We start with the target, L-2-amino-thiazoline-4-carboxylic acid hydrolase from Eubacteriales, and a 64-residue minibinder. The structures are computed, and so are the outcomes: every verdict on binding comes from a model's predicted score for the interface, not from an experiment.

Target: MPKNDNVKSIRLYESVRNNIGEEAADSMAEIVYLSKSADFKRKFKWANEVCSYLENNYNDDQIKRIRMGCSCTPPPKYIEAVKKLYQESESLDEFCEKYNAAYGGNHSLWHEGNAVENTAVLFFSYPHCYCDCVQRVDGIVSKTWCLCTLGYTKKLFDAVLECDTEVELIESVKTGGNRCVMSISHKKIMRK

Starting design: MIELDEEDEDTFDNIRFRYGLSDPKEIPLAERIFYYLLENDIDSIDDLEEGEWDKLEEYIDEFE

Computed backbone of the complex, before any changes:
């Protein structure tokens, strides 16, 4: 449909279809839509309409799955480079140091131990919101919108660590935080 | 030297963010990616789907 032909809205449609069902996706698309020609003000309004719609129709687990399904894909060369840093490192400290040396202008990576087990949690962070829909407009959005970055984070670290990670949103700029911070955990992530 | 409006600057910053191109000497690579998006009528690097990455990555390799 021309009224709903923006890549971002197509991703949302597909994510609802995959996680809930085709009838749910069709119903949403009649109410919440975005055209390819939308400017930044329309994109911001759409982002808030999406959050309201999802929050009114789905529970937190469903919302997280839907929004993660909307994520963009990390560039293959970026994944390859970060994976190489991980494979060359003898510890998480070394991995985080190398990552920050290479990419610290845009991103931060660190880890914290799990006191109960000999595992660690990685934290991935950046100081600004880079989302095309909300970047240019001053204002707060619902946490629901920011859950999309968990999809990006998971795609990156699943590939880098070669395992099925769990990701959580700790804070984000658009929800009133100082930075965007995501946690990445898996039993294979060892404190060492 | 490219003169960018605000939307072009946001697109350029997004490219640098996604590829981790923070070093000033990496500006030409970010510009090459930006030209690819313009030539192909792509609003943002975030709009690329998994099947489209091979074309962009080939375009980048021809630059080098």
């Amino acid at each position: 449909m021309p009224k709903n032909d923006n890549v971002k809205s197509i991703r949302l449609y597909e994510s609802v279809r995959n996680n809930i069902g085709e009838e749910a996706a069709d119903s949403m698309a009649e109410i919440v839509y975005l055209s390819k020609s939308a400017d930044f003000k329309r994109k911001f309004k759409w982002a808030n309409e999406v959050c309201s719609y999802l929050e009114n129709n789905y529970n937190d687990d469903q919302i997280k799955r839907i929004r993660m399904g909307c994520s963009c894909t990390p560039p293959p060369k970026y994944i390859e480079a970060v994976k190489k840093l991980y494979q060359e490192s003898e510890s998480l400290d070394e991995f985080c140091e190398k990552y920050n040396a290479a990419y610290g202008g845009n991103h931060s990576l660190w880890h914290e131990g799990n006191a109960v087990e000999n595992t660690a949690v990685l934290f991935f962070s950046y100081p600004h919101c880079y989302c095309d829909c909300v970047q240019r407009v001053d204002g707060i959005v619902s946490k629901t919108w920011c859950l999309c970055t968990l999809g990006y984070t998971k795609k990156l670290f699943d590939a880098v660590l070669e395992c099925d990670t769990e990701v959580e949103l700790i804070e984000s700029v658009k929800t009133g935080g100082n930075r965007c911070v995501m946690s990445i955990s898996h039993k294979k992530i060892m404190r060492k | 030297m490219i003169e960018l409006d605000e939307e072009d600057e946001d697109t350029f910053d997004n490219i640098r963010f996604r590829y981790g191109l923070s070093d000033p000497k990496e500006i030409p690579l970010a510009e090459r990616i930006f030209y690819y998006l313009l030539e192909n009528d792509i609003d943002s690097i975030d709009d690329l789907e998994e099947g489209e990455w091979d074309k962009l990555e080939e375009y980048i390799d021809e630059f080098e």

The binder touches the target with three stretches. On helix 1, Glu6, Glu7 and Asp10 form salt bridges with the target's Arg136, while Phe17 packs against target His107, Tyr126 and Tyr130. Further along, Arg18 and Tyr19 lean on target Pro75, and Ser22, in the loop that follows, rests on Gly105. A second loop brings Asp47 to target Lys8 and Glu49 to Arg11, both as salt bridges. Helix 3 then lays Trp53 over target Thr73, Pro75 and Pro76, with Glu57 and Asp61 reaching Lys77. This design is our first template.

## Mutant 1: Glu7 to Gln, Ile60 to Leu

With these two substitutions, the mutant ranks lower than the template. Glu7 sits on helix 1 and pairs with target Arg136; Gln7 still packs there but loses the salt bridge, plausibly because it carries no charge. Position 60, on helix 3, has no steady target contact before or after. Glu57 also loses its hydrogen bond to the backbone of Lys77, so the drop can't be pinned on one change. The template stays.

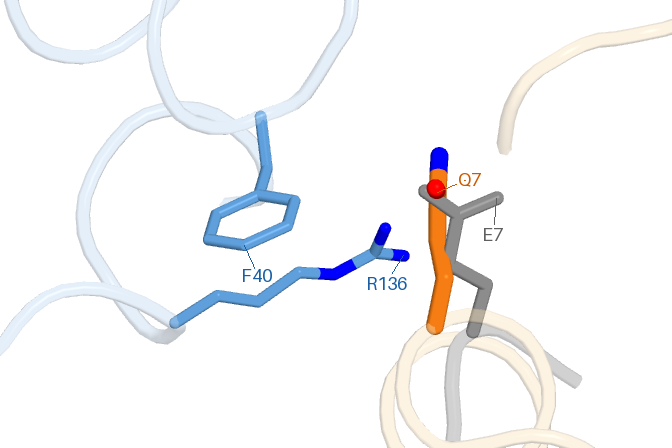
Glu7 to Gln, with the old side chain in gray, the new one in orange and target residues Phe40 and Arg136 in blue. In every panel, a dashed line is a polar contact in that particular model; only those that persist from model to model count as bonds in the text.

## Mutant 2: Asp10 to Glu, Ser22 to Gln

Both substitutions together are less likely to bind, by the model. On helix 1, Glu10 keeps the salt bridge to target Arg136 but no longer packs on Gln135. In the loop, Gln22 gains hydrogen bonds to the backbone of target Tyr103 and Gly105, which looks like an improvement. Yet Glu6 loses its own bridge to Arg136, perhaps part of the cost. The template is unchanged.

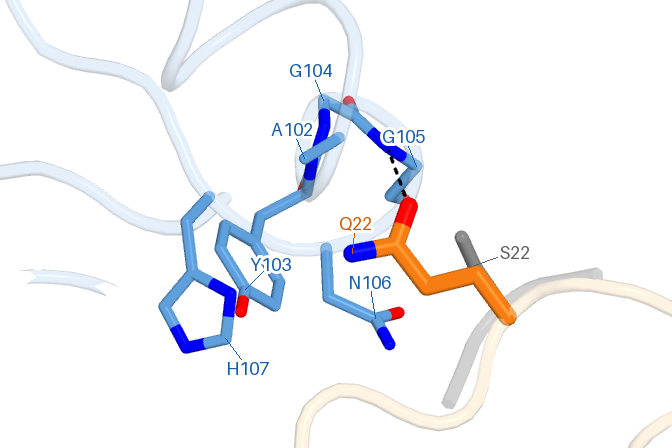
Ser22 to Gln beside target residues Ala102, Tyr103, Gly104, Gly105, Asn106 and His107.

## Mutant 3: Gly20 to Glu, Trp53 to Phe

The predicted effect of this pair is neutral, and the template is kept. Gly20, just after helix 1, only grazes the target; Glu20 makes hydrogen bonds to target Tyr78, Asn106 and His107. On helix 3, Phe53 covers the same Thr73, Pro75 and Pro76 that Trp53 did. One aromatic ring seems able to stand in for another here, but the new hydrogen bonds bring no visible gain, and the contacts don't say why.

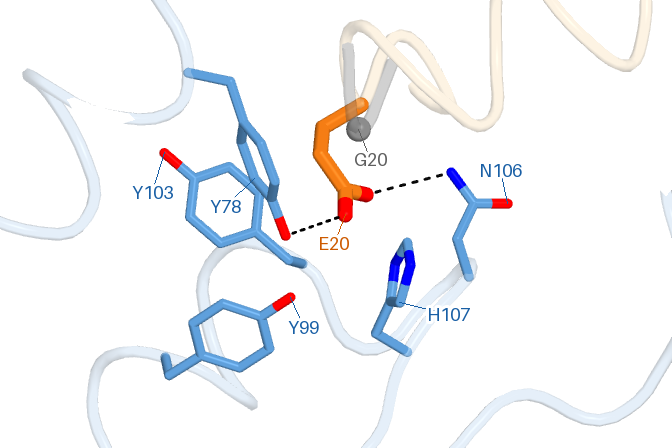
Gly20 to Glu near target residues Tyr78, Tyr99, Tyr103, Asn106 and His107.

## Mutant 4: Ser22 to Asn, Glu58 to Lys

This mutant ranks higher, and it becomes the new template. In the loop after helix 1, Asn22 keeps Ser22's packing on target Gly105 and adds a side-chain hydrogen bond to the backbone of Tyr103. The polar amide probably helps, though Glu58 to Lys comes along with it. That helix 3 position has no steady target contact with either residue, so its share stays unknown.

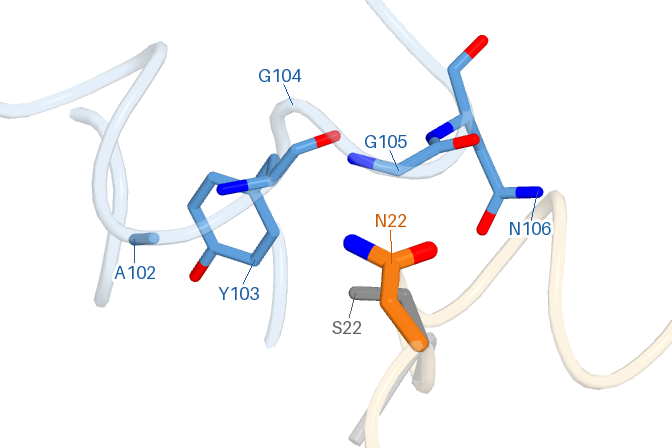
Ser22 to Asn, shown with target residues Ala102, Tyr103, Gly104, Gly105 and Asn106.

## Mutant 5: Asp43 to Ser, Glu50 to Asp, Glu57 to Phe

Taken together, these three are predicted to be strongly damaging, so the template holds. In it, Asp43 bridges to target Lys36, Glu50 merely grazes Thr73, and Glu57 packs on Pro76 and Lys77 while hydrogen bonding to the Lys77 backbone. The model finds no trustworthy placement for the mutant, so there are no new contacts to read. Ser43 and Phe57 both remove a negative charge near a target lysine, which may contribute.

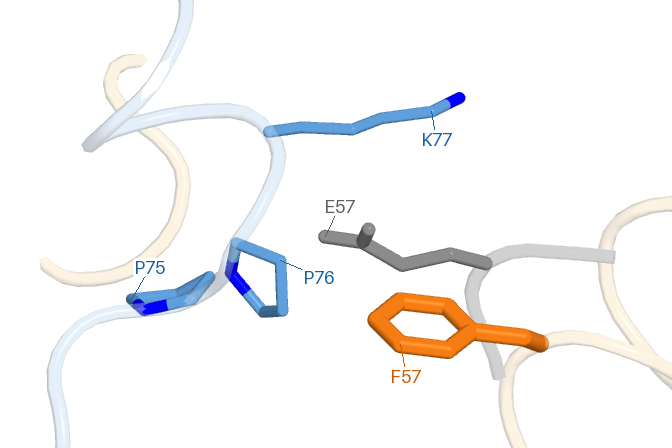
Glu57 to Phe against target residues Pro75, Pro76 and Lys77.

## Mutant 6: Phe17 to Trp, Leu21 to Ser, Glu50 to Thr

The model ranks this triple mutant lower, and we keep the template. Phe17, on helix 1, packs on target His107, Tyr126 and Tyr130; Trp17 packs on Tyr130 alone. Perhaps the larger ring is a poorer fit. Ser21 and Thr50 make only marginal contact. Asp41 gains a salt bridge with target Lys36, but Glu6 loses the one with Arg136, and the three substitutions can't be separated.

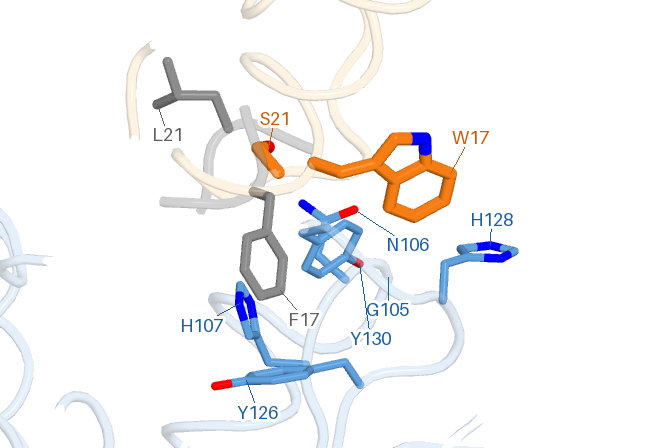
Phe17 to Trp and Leu21 to Ser around target residues Gly105, Asn106, His107, Tyr126, His128 and Tyr130.

## Mutant 7: Glu7 to Ser, Phe17 to Leu, Leu21 to Ile

Here the predicted effect is strongly negative, and the template survives again. Leu17 still packs on target His107, Tyr126 and Tyr130, but the backbone hydrogen bond from position 17 to His107 is gone. Leucine is greasy but not aromatic, which may matter among these rings. Ser7 gives up a negative charge near Arg136, and Glu6's salt bridge there disappears too. Ile21 just brushes Asn106.

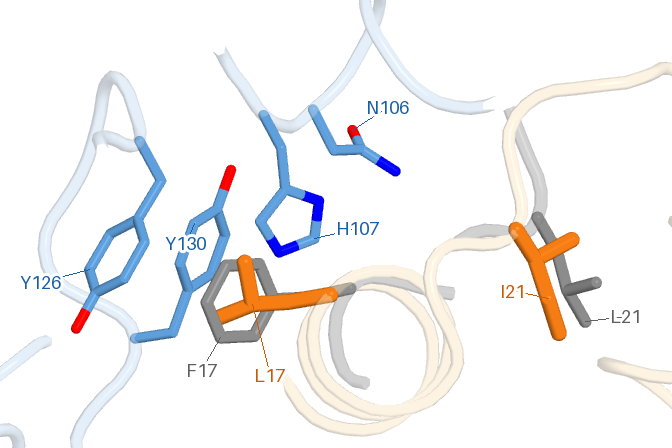
Phe17 to Leu and Leu21 to Ile, with target residues Asn106, His107, Tyr126 and Tyr130.

## Mutant 8: Arg16 to Lys, Glu49 to Trp

This pair is predicted to be advantageous, and the mutant takes over as template. In the second loop, Glu49 has a salt bridge with target Arg11. Trp49 trades it for packing across Val7, Ile10, Arg11 and Glu14. The likely reason is that a large aromatic side chain covers more of this partly greasy helix. Position 16, on helix 1, scarcely meets Asn106 either way, so its swap has no visible role.

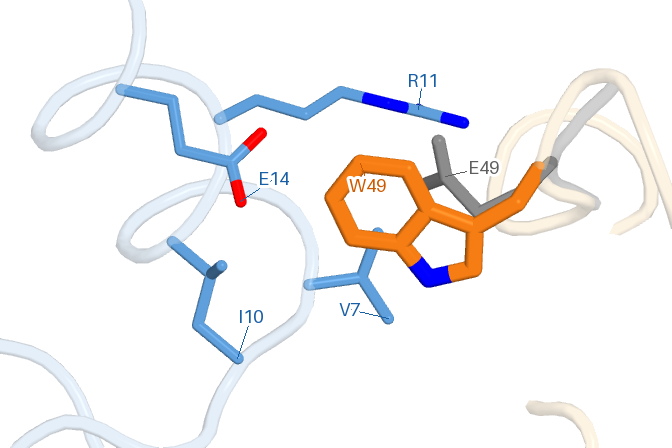
Glu49 to Trp over target residues Val7, Ile10, Arg11 and Glu14.

## Mutant 9: Phe17 to Gln, Glu57 to Leu

Far less likely to bind, by the model: that is the result for this pair, and the template remains. Phe17 gives up its aromatic ring, and Glu57 gives up the acid that serves target Lys77. Once more the model settles on no reliable pose, so what Gln17 and Leu57 touch is unknown. Either loss could plausibly hurt; the pair doesn't tell us which does.

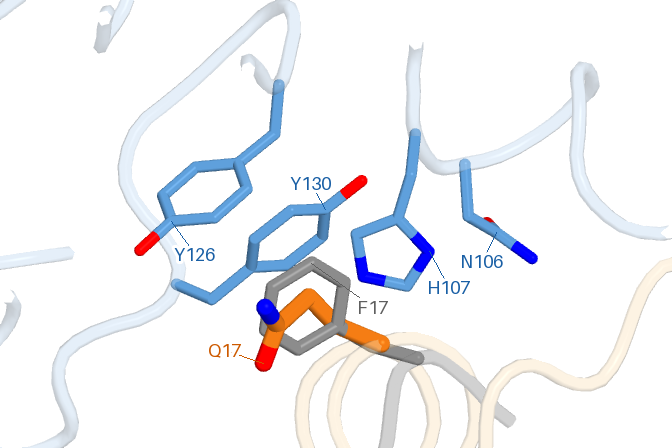
Phe17 to Gln beside target residues Asn106, His107, Tyr126 and Tyr130.

## Mutant 10: Asp10 to Glu, Phe17 to Asp, Trp49 to Glu

These three rank far lower as a set, leaving the template in place. Asp17 keeps packing on target Tyr130 but not on His107 or Tyr126. Glu49 only skims Val7 and Arg11, where Trp49 had packed broadly. Glu10 retains its bridge to Arg136. Two aromatic side chains give way to charged ones, a probable source of the loss, though the shares can't be divided.

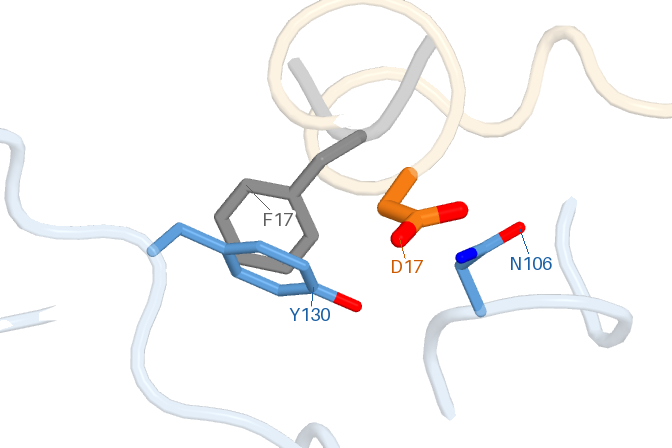
Phe17 to Asp near target residues Asn106 and Tyr130, with the old binder laid onto the new pose.

## Mutant 11: Glu7 to Asp, Asp61 to Thr

The predicted effect is negative, and the template stands. Asp7 forms a salt bridge with target Arg136, where the template's Glu7 makes only light contact, but Glu6 loses its bridge to the same arginine. Toward the end of helix 3, Thr61 drops the salt bridge that Asp61 makes with Lys77. An uncharged side chain can't replace that pairing, which may account for part of the drop.

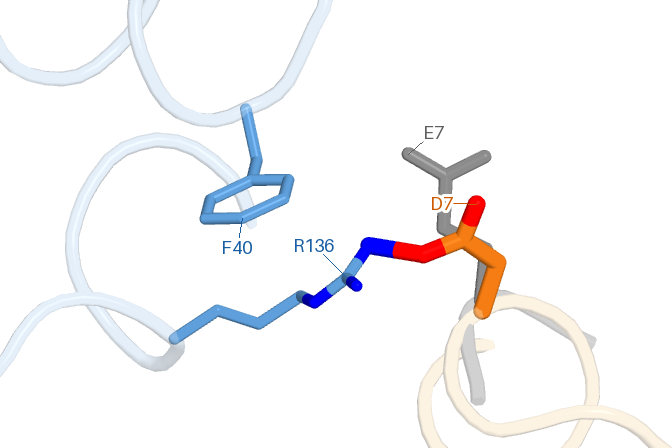
Glu7 to Asp, with target residues Phe40 and Arg136.

## Mutant 12: Phe17 to Leu, Asp46 to Glu

This mutant is predicted to be highly deleterious, so nothing carries forward. Leu17 touches the same His107, Tyr126 and Tyr130 as Phe17. Glu46 keeps its backbone hydrogen bond to target Arg11 and adds a side-chain one to the backbone of Asp132. Elsewhere, Arg18 leaves Pro75 and Trp53 leaves Thr73. The direct contacts don't explain so large a fall, though a missing aromatic ring at 17 remains a candidate.

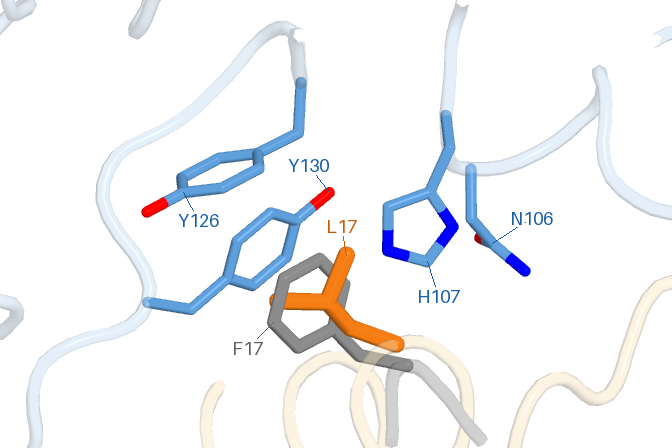
Phe17 to Leu against target residues Asn106, His107, Tyr126 and Tyr130.

## Mutant 13: Phe17 to Pro, Asp41 to Thr

The model ranks this pair far lower, and the template is retained. Phe17 sits within helix 1, and proline generally disrupts helices, a reasonable suspect here. Asp41, in the second loop, makes a backbone hydrogen bond to target Lys36. No dependable pose comes out for the mutant, so the fate of either contact can't be read.

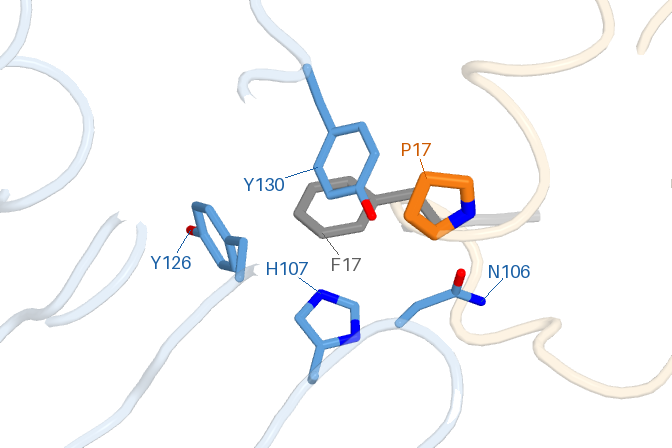
Phe17 to Pro, drawn with target residues Asn106, His107, Tyr126 and Tyr130.

## Mutant 14: Phe17 to His, Asn22 to Pro

Together these are predicted to be very damaging, and the template doesn't move. His17 keeps the packing on target His107, Tyr126 and Tyr130 and has a backbone hydrogen bond to His107. Pro22, however, has no steady contact, whereas Asn22 packs on Gly105 and hydrogen bonds to Asn106. Proline lacks the amide side chain for that, so position 22 is a plausible weak point, not a proven one.

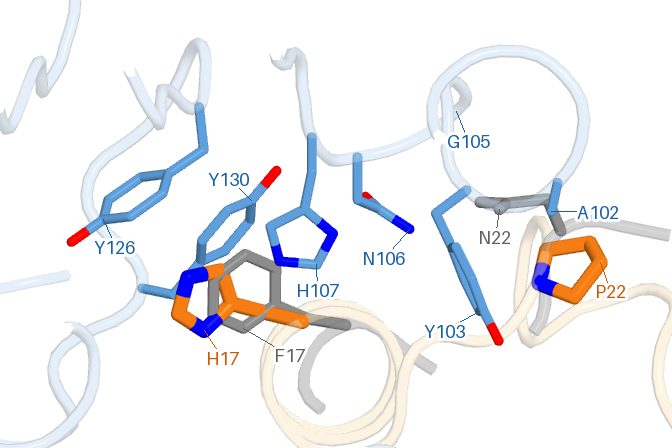
Phe17 to His and Asn22 to Pro among target residues Ala102, Tyr103, Gly105, Asn106, His107, Tyr126 and Tyr130.

## Mutant 15: Asp13 to Tyr, Asp41 to Leu, Ser44 to Lys

A large negative effect is predicted for this trio, and the template is kept. There are gains: Tyr13 packs on target Tyr130, and Lys44 forms a salt bridge with Asp132. But the whole pose shifts, Leu41 has no steady contact, and Asp43 loses its salt bridge with Lys36. The new contacts evidently don't make up for the change, and no single substitution can be blamed.

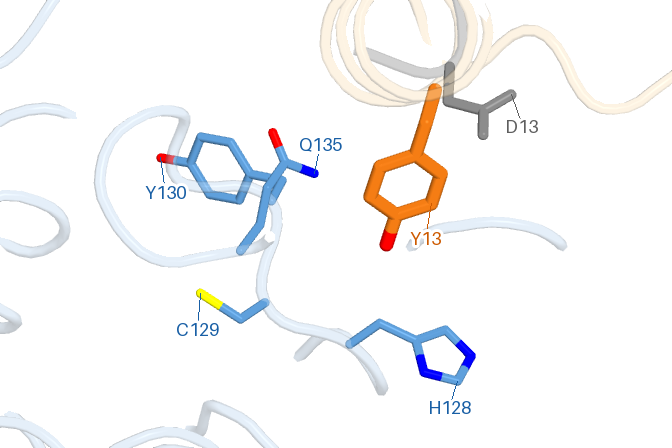
Asp13 to Tyr near target residues His128, Cys129, Tyr130 and Gln135.

## Mutant 16: Phe12 to Leu, Phe17 to His, Trp53 to Phe

This one is more likely to bind, by the model, and it replaces the template. His17 packs on target His107, Tyr126 and Tyr130 as Phe17 did, and adds hydrogen bonds to His107 from both side chain and backbone. An aromatic ring that is also polar may suit this spot. Phe53 preserves Trp53's contacts, and position 12 has no steady target contact. The three arrive together, so none can claim the credit alone.

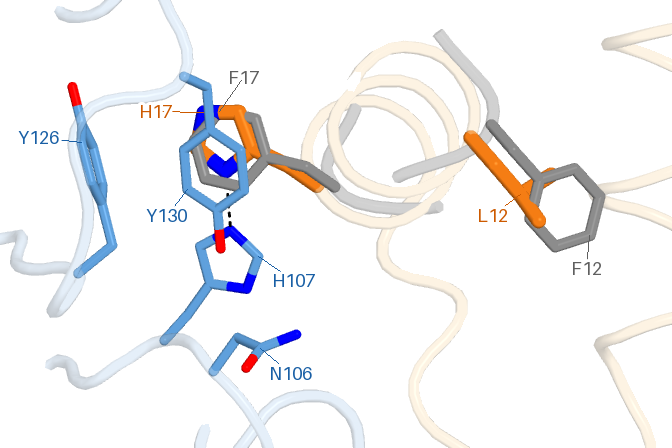
Phe17 to His and Phe12 to Leu, with target residues Asn106, His107, Tyr126 and Tyr130.

## Where the design ends up

The last template is the best of the series, and the model ranks it far higher than the starting design.

Final design: MIELDEEDEDTLDNIKHRYGLNDPKEIPLAERIFYYLLENDIDSIDDLWEGEFDKLEKYIDEFE

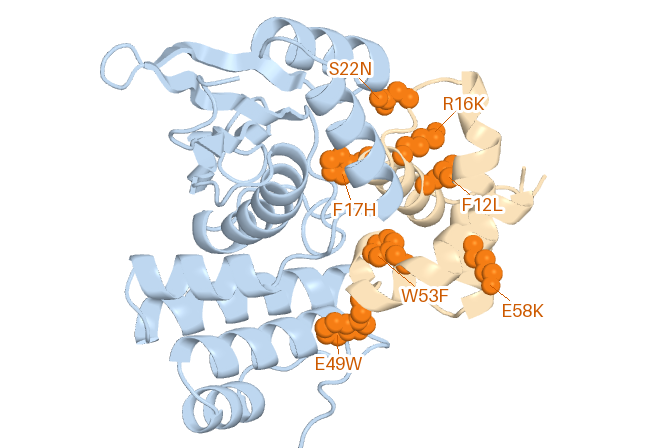
The whole final complex, with the target in pale blue, the binder in pale orange and the side chains that differ from the start as orange spheres.

## What this target wants from a binder

The predictions favor acids facing the target's basic residues: Glu6, Glu7 and Asp10 toward Arg136, Asp43 toward Lys36, Asp47 toward Lys8, and Glu57 and Asp61 toward Lys77. Mutants that replace Glu7, Glu57 or Asp61 all rank lower, though always with other changes aboard.

Position 17 seems to call for an aromatic side chain that fits between target His107, Tyr126 and Tyr130. His does well in one combination and fails beside Pro22; mutants with Trp, Leu, Gln, Asp or Pro there all fall, again in company. At position 22, Asn looks best, with Gln and Pro appearing only in losing mutants. Position 49 favors a broad aromatic such as Trp over the target helix from Val7 to Glu14, and position 53 accepts Trp or Phe against Thr73 and the prolines.

What to avoid, on these predictions, is greasy side chains in place of Glu57, proline at 17 or 22, and trusting a new contact by itself: several mutants gain hydrogen bonds or salt bridges and still rank lower.